Substitutions in a minibinder against CheYIII

The target is the chemotaxis protein CheYIII from Alphaproteobacteria.

Target sequence: MKDIDFSRIKALVVEDDRMSRDLVVSILESIGIHEIERAANGEEAFGHLSKFHPDVIVSDMMMEPVDGISFTRKIRTHRESPSPHTPVILLTAHTDRTTVIEARDAGVNAFVAKPVSIDEMRRKLVLVLNDPRQFVRSDDYVGPDRRRRELPLGNRPDRRKT

Starting binder sequence: MMSEDARRRLRRVVEEYERLQDENPDYNAPNLVLAVSALEVMGANPEGTVEELRELLEEERDEVDDEPVDALIDDLLDVLDEVEAENQ

Computed backbone of the complex, before any changes:
């Protein structure tokens, strides 16, 4: 298993309730993440992206005026998004009606249940930060982005006979 | 809520995927990760969530050409079948 140096990870926490936001920040600090920015909503969070360049975004699912799914979609699709590939973990309550297809279509990477535990958050951080599309660095340079395929075809379009 | 057995099987799927990523950092099964985490959060929500998770996993299977990942998808589909049966 790859060891992630959480002390080098930048996290953006998006949560409109201050007590909940502080709890999530405290959990991330307990995991070893030191560089944490806070945002109260998706609009504020989007403004942070160009300056902070987070390695991971942890966002509440149910927020006003822009919910976590819509926020994720904006990160993925906005033409000037500085962080279109940054992993997004949504915090959701058991009672939330989850539209998993909608989350997939928006580009959400994982869910974490509320109330948030340190162990569950750590596991999800490991999973999303090891995503090969963004290569997570431990203490050296991350490799180049690749398409989904294992082979170094990259953008070669002609595997087909059409 | 998901049974203890189903939750244990789910944990094993997560652990095995982490092992595969450690051995080959180029593994890419984003729908598997999303489905696992959704299942952990929602348990066996009988109101159609299982159908959505099944769809995600079948899409991943169609894009994945990797036997170890395909086996994990099979394991997760089995967990979904058990959860669905328990809620019947």
């Amino acid at each position: 298993m790859k060891d992630i140096d959480f002390s080098r990870i930048k996290a953006l926490v998006v949560e409109d309730d201050r007590m909940s936001r502080d709890l999530v920040v405290s959990i991330l600090e307990s995991i070893g993440i030191h560089e944490i920015e806070r945002a109260a909503n998706g609009e504020e969070a989007f403004g942070h992206l160009s300056k902070f360049h987070p390695d991971v975004i942890v966002s509440d699912m149910m927020m006003e005026p822009v919910d976590g799914i819509s926020f994720t979609r904006k990160i993925r699709t906005h033409r000037e998004s500085p962080s279109p590939h940054t992993p997004v973990i949504l915090l959701t309550a058991h009672t939330d009606r989850t539209t998993v297809i909608e989350a997939r279509d928006a580009g959400v990477n994982a869910f974490v249940a509320k109330p948030v535990s340190i162990d569950e958050m750590r596991r999800k951080l490991v999973l999303v930060l090891n995503d090969p599309r963004q290569f997570v660095r431990s203490d050296d340079y991350v490799g180049p982005d690749r398409r989904r395929r294992e082979l170094p075809l990259g953008n070669r379009p002609d595997r087909r006979k059409t | 809520m998901m049974s203890e057995d189903a939750r244990r099987r789910l944990r094993r799927v997560v652990e095995e995927y982490e092992r595969l990523q450690d051995e080959n950092p180029d593994y890419n099964a984003p729908n598997l990760v999303l489905a696992v985490s959704a299942l952990e959060v929602m348990g066996a929500n009988p109101e159609g969530t299982v159908e959505e998770l099944r769809e995600l996993l079948e899409e991943e299977r169609d894009e994945v050409d990797d036997e170890p990942v395909d086996a994990l998808i099979d394991d997760l589909l089995d967990v979904l079948d058990e959860v669905e049966a328990e809620n019947q």

All structures and binding outcomes here are computed predictions, with no measurements behind them.

Candidate 1. Assuming the binder acquires D26E+T49V, the complex is predicted to be more stable. On binder helix 3, Thr49 only grazes target Thr98 and Val100, whereas Val49, with a methyl in place of the hydroxyl, rests against target Asp96. Binder loop residue 26 stays marginal to target Pro132. Binder Val41 also gains a backbone hydrogen bond with target Thr95. Neither substitution can be credited alone, and both enter the running best.

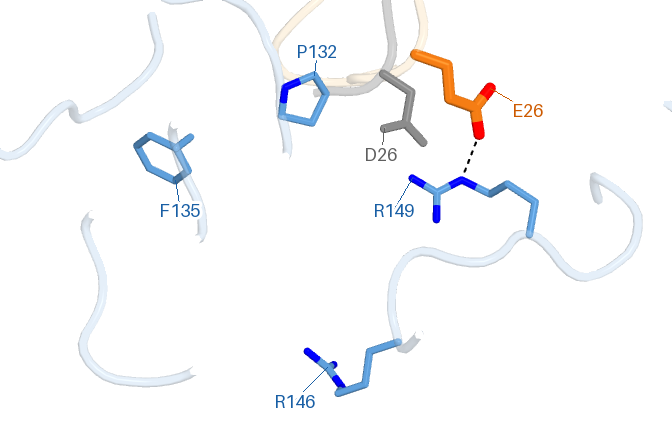
D26E is shown with the old side chain gray, the new one orange, and target Pro132, Phe135, Arg146 and Arg149 blue. Here and below, any dashes link polar atoms that lie close in one sampled model; a bond that most other predictions lack is treated as absent in the text.

Candidate 2. Given Q21R+N28F+V33A, the variant is expected to fall short of the running best in binding. Binder Arg21 hydrogen-bonds to the backbone of target Asn130, and binder Phe28 meets target residues 131 to 133. However, the pose moves, and binder positions 14, 18 and 33 lose their packing against target Leu127, which may outweigh the gains.

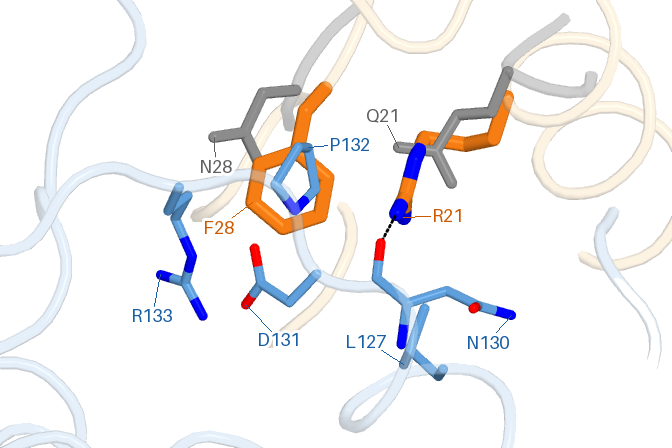
N28F+Q21R is shown near target Leu127, Asn130, Pro132 and Arg133, with the old binder overlaid on the new pose.

Candidate 3. If V41A+E52A+D62E is made, the binder is predicted to bind better. On binder helix 2, Ala41 touches fewer residues than valine but retains target Ala113 and the bond to target Thr95, which now also bonds to binder Ala38. Binder Ala52 removes a charge beside the target's nonpolar Val100 and Ile101, while binder residue 62 makes no lasting contact. Smaller side chains may allow closer seating. All three substitutions are carried forward.

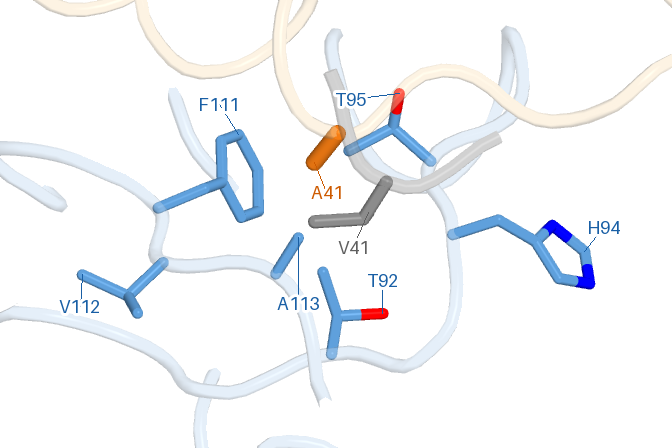
V41A is shown with target Thr92, Thr95, Phe111 and Ala113.

Candidate 4. For E18K+E63D, the model expects binding to fall sharply. On binder helix 1, Glu18 lies against target Leu127, but Lys18 pairs with target Glu120 and contacts target Arg123. Binder Asp63 leans more fully on target Arg148. The new contacts come with a displaced pose, so the charge reversal may draw the helix toward a poorer position.

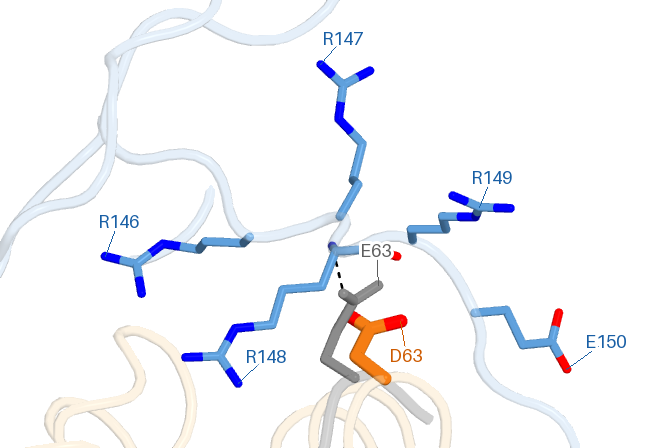
E63D is shown near target Arg146 through Glu150, with the old binder overlaid on the new pose.

Candidate 5. With D22E+A29L, the modelled complex is more stable. Binder residue 22, on helix 1, gives up a hydrogen bond to the backbone of target Met1 and settles against target Lys2. Binder loop residue 29 has no persistent partner before or after. The contacts do not explain the gain, but this candidate becomes the running best.

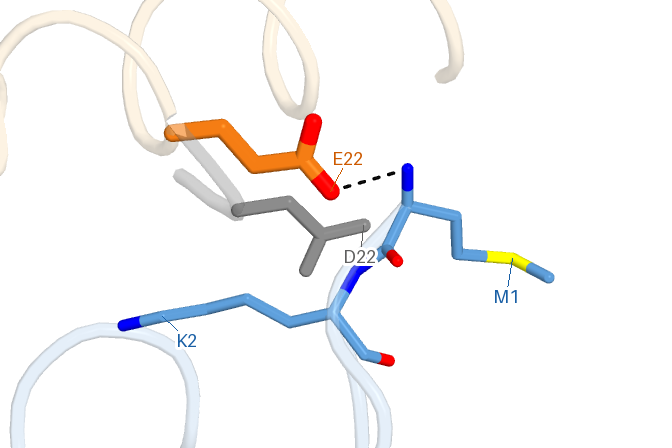
D22E is shown beside target Met1 and Lys2.

Candidate 6. Given E26H+P30D, the variant is expected to roughly equal the running best in binding. Binder Asp30, on helix 2, forms a salt bridge with target Arg133 where proline had no regular contact, but it also approaches target Asp131. Attraction and repulsion may cancel in the altered pose. Binder His26 only brushes target Asn155, and neither substitution is kept.

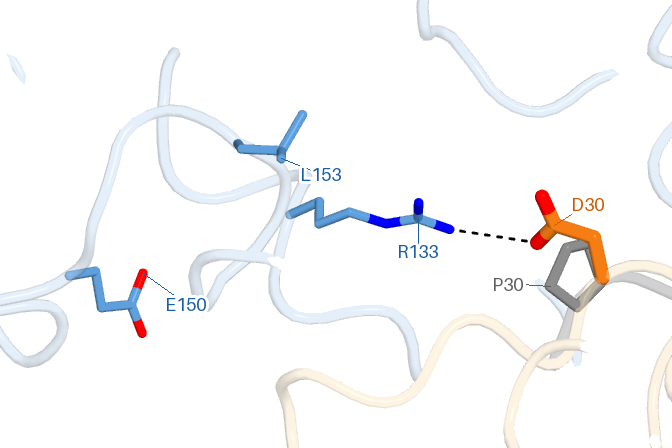
P30D is shown with target Arg133, Glu150 and Leu153.

Candidate 7. If Y17R+V33R+V64M is made, predicted binding is far worse. Binder Tyr17 and Val33 both cover target Leu127. In the shifted pose, binder Arg17 nearly loses it, though binder Arg33 still touches it and bonds to its backbone. Binder residue 64 remains off the interface. Two positive charges probably make poor neighbors for this leucine.

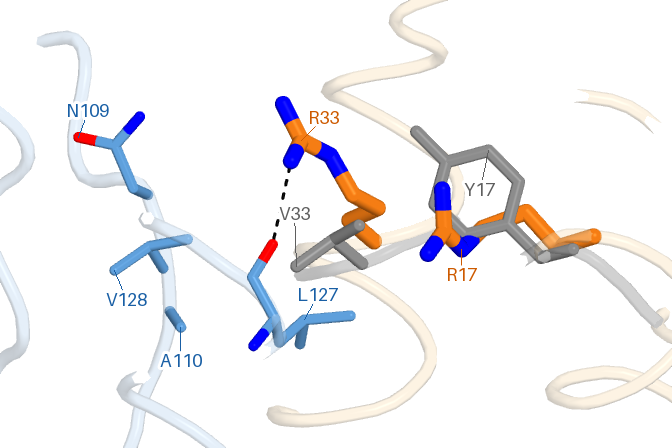
V33R+Y17R is shown with target Asn109, Ala110, Leu127 and Val128.

Candidate 8. For E18W+N28D+A41H, the model expects binding to drop steeply. Binder His41 gains a hydrogen bond to target Glu120 but loses the backbone bond to target Thr95, and the binder moves. Binder Trp18 adds packing against target Met1 and Val126, while binder Asp28 has no firm partner. A ring at position 41 may be too bulky.

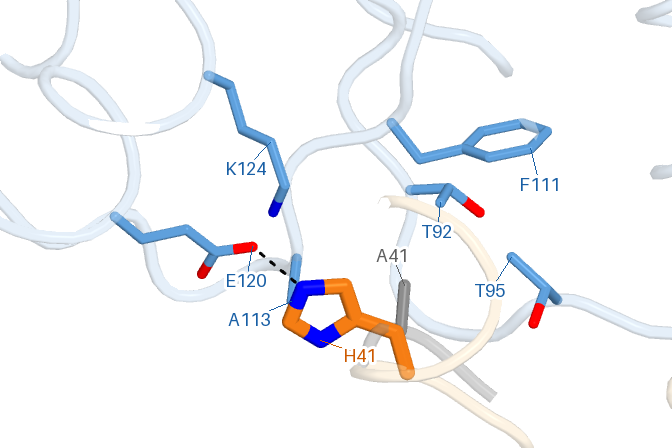
A41H is shown with target Thr95, Phe111, Ala113 and Glu120.

Candidate 9. Assuming the binder acquires E18R+M42F+E59D, the complex is predicted to be less stable. In the binder loop after helix 2, Phe42 spreads across target Thr92, His94, Thr95 and Phe111, but the hydrogen bonds from binder positions 38, 41 and 42 to Thr95 disappear. Binder Arg18 stays peripheral, and binder Asp59 retains the salt bridge to target Arg104. Aromatic packing apparently does not repay the lost bonds.

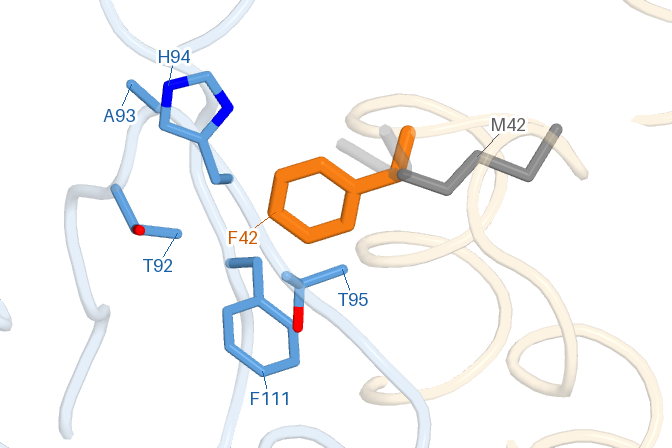
M42F is shown with target Thr92, His94, Thr95 and Phe111.

Candidate 10. Given Q21N+A38L, expected binding falls far short of the running best. No reliable complex emerges, so only the old contacts offer clues. Binder Gln21 touches target Asn130, and binder Ala38 sits against target Phe111 while its backbone bonds to target Thr95. Leucine may not fit that space.

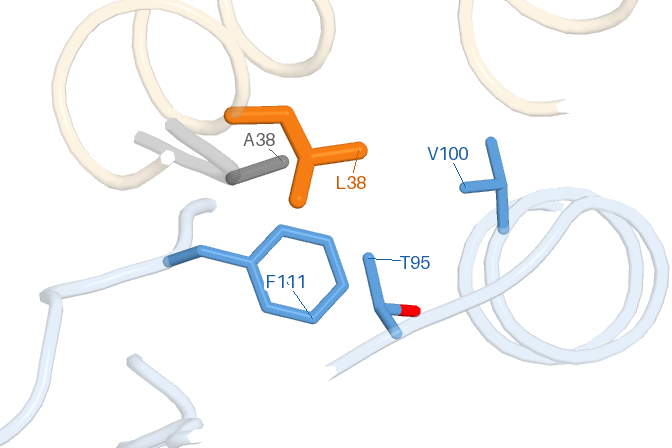
A38L is shown with target Thr95, Val100 and Phe111.

Candidate 11. If L29S+E40W+A52Y is made, the binder is predicted to bind much worse. Replacing binder Glu40 removes a like charge near target Glu120, but also the salt bridge to target Lys124. Binder Tyr52 extends from target Ile101 to Arg97 and Val100, the pose changes, and binder Glu59 loses its bridge to target Arg104. Binder residue 29 stays unengaged. The two broken bridges plausibly contribute.

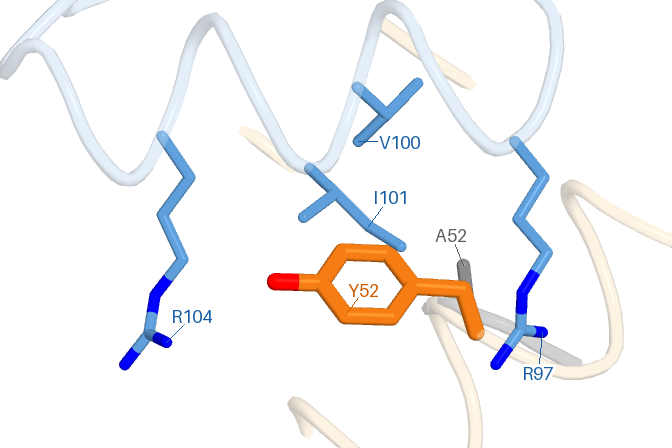
A52Y is shown with target Arg97, Val100, Ile101 and Arg104.

Candidate 12. For A41Y+E59Y, the model expects a large fall in binding and cannot place the binder with confidence. Tyrosine cannot reproduce the salt bridge between binder Glu59 and target Arg104. At binder position 41 it may also crowd target Thr95 and Ala113, consistent with the histidine result.

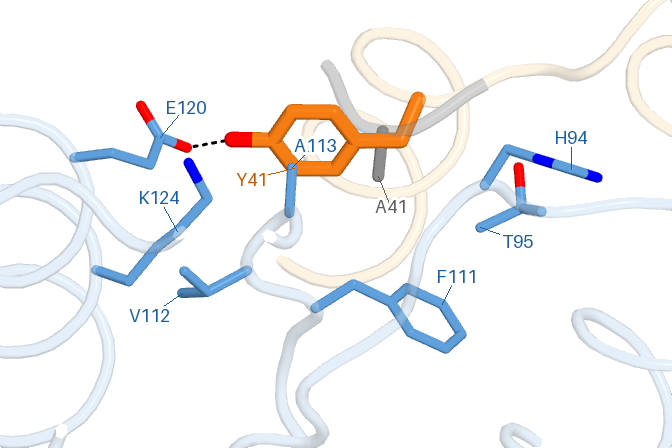
A41Y is shown with target His94, Thr95, Phe111 and Ala113.

Candidate 13. With A52E+L56F, the computed complex is less stable. On binder helix 3, Glu52 adds a salt bridge to target Arg97, and Phe56 reaches target Val100 as well as Arg104. Binder Leu53, however, loses Val100, suggesting that the larger side chains displace existing packing.

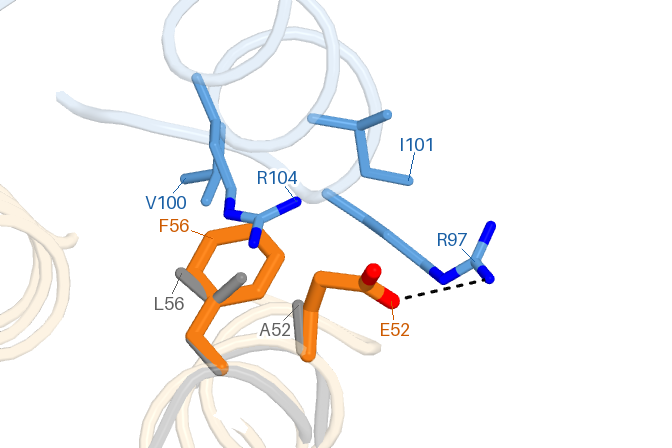
A52E+L56F is shown near target Arg97, Val100, Ile101 and Arg104, with the old binder overlaid on the new pose.

Candidate 14. Given N28K+E63R, the variant is expected to bind about as well as the running best. Binder Lys28 firms up a glancing contact with target Asp131, and binder Arg63 forms a new salt bridge with target Asp145. Such outlying charged contacts may gain little over contact with water. The running best is unchanged.

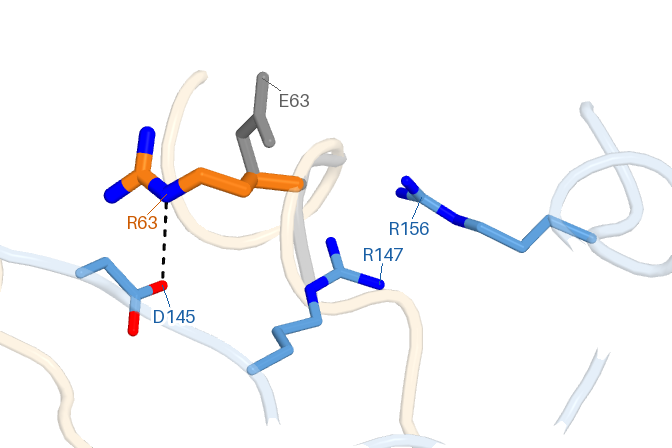
E63R is shown near target Asp145, Arg147 and Arg156, with the old binder overlaid on the new pose.

Candidate 15. If V49T+E60R is made, modelled binding is far worse. Binder Thr49 exchanges packing against target Asp96 for hydrogen bonds to target Thr95 and Asp96, and the binder repositions. Binder residue 60, previously unengaged, now puts a positive charge near target Arg104. Repulsion, the cost of stripping water from a hydroxyl, or both could be responsible.

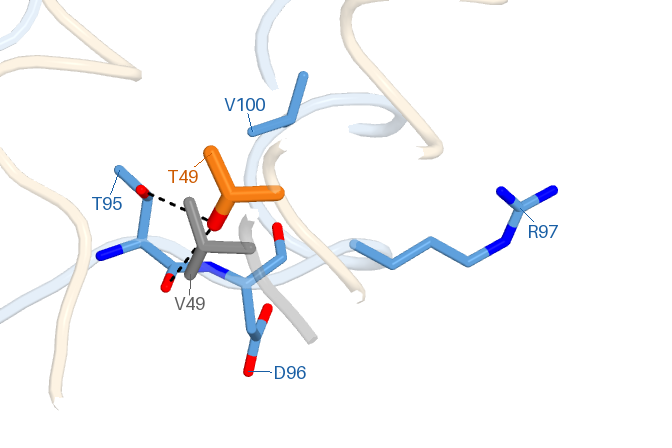
V49T is shown with target Thr95, Asp96, Arg97 and Val100.

Candidate 16. For Q21H+V33N+V49Q, the model expects binding to fall greatly. Binder His21 moves from target Asn130 to Leu127, where binder Asn33 replaces a nonpolar contact with a polar one. Binder Gln49 leaves target Asp96 to bond with the backbone of target Thr98. The rearranged complex lacks the bonds from binder Ala38 and Ala41 to target Thr95, a likely part of the cost.

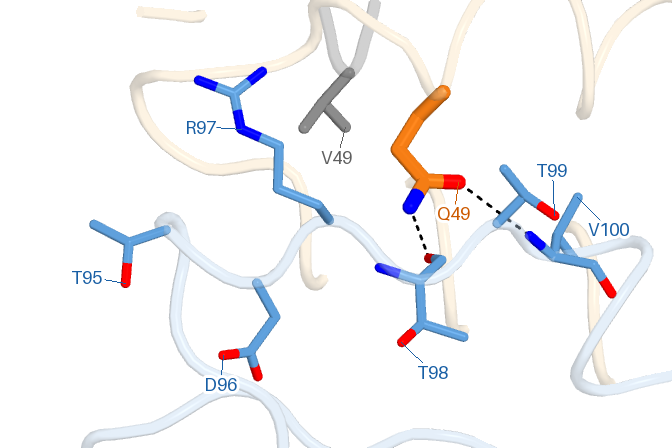
V49Q is shown with target Thr95, Asp96, Thr98 and Val100.

The overall best is candidate 5, which carries D22E+D26E+A29L+V41A+T49V+E52A+D62E and is predicted to bind far better than the starting binder.

Final binder sequence: MMSEDARRRLRRVVEEYERLQEENPEYNLPNLVLAVSALEAMGANPEGVVEALRELLEEEREEVDDEPVDALIDDLLDVLDEVEAENQ

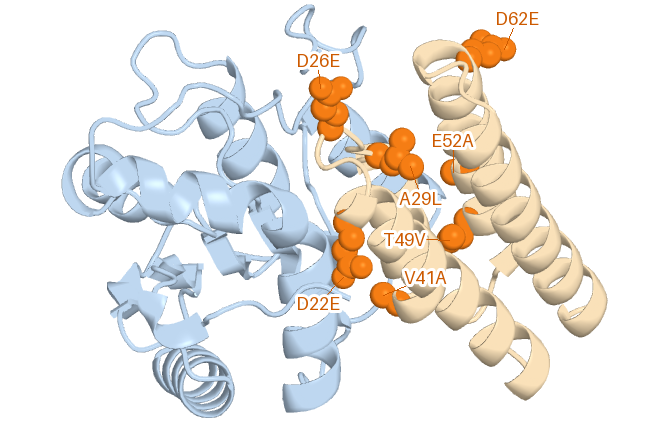
The whole final complex shows the target in pale blue and the binder in pale orange, with side chains that differ from the start as orange spheres.

The predictions favor a binder whose backbone at positions 38 and 41 to 43 hydrogen-bonds to target Thr95, with small alanines at 38 and 41 and binder Ser37 bonding to the backbone of target Phe111. Around this, they favor largely nonpolar packing: binder Val14, Tyr17 and Val33 against target Leu127, binder Leu34 against target Phe111, and binder Val49, Ala52, Leu53 and Leu56 along target Asp96 to Arg104. Acidic binder residues at 40, 55 and 59 pair with target Lys124, Arg97 and Arg104, respectively.

The predictions disfavor bulk at binder positions 38, 41 and 52, a ring at 42, charged or strongly polar replacements around target Leu127, and positive charge beside target Arg104. Because every candidate combines substitutions, these preferences are inferences, but added contacts repeatedly fail to improve predicted binding when the established fit is disturbed.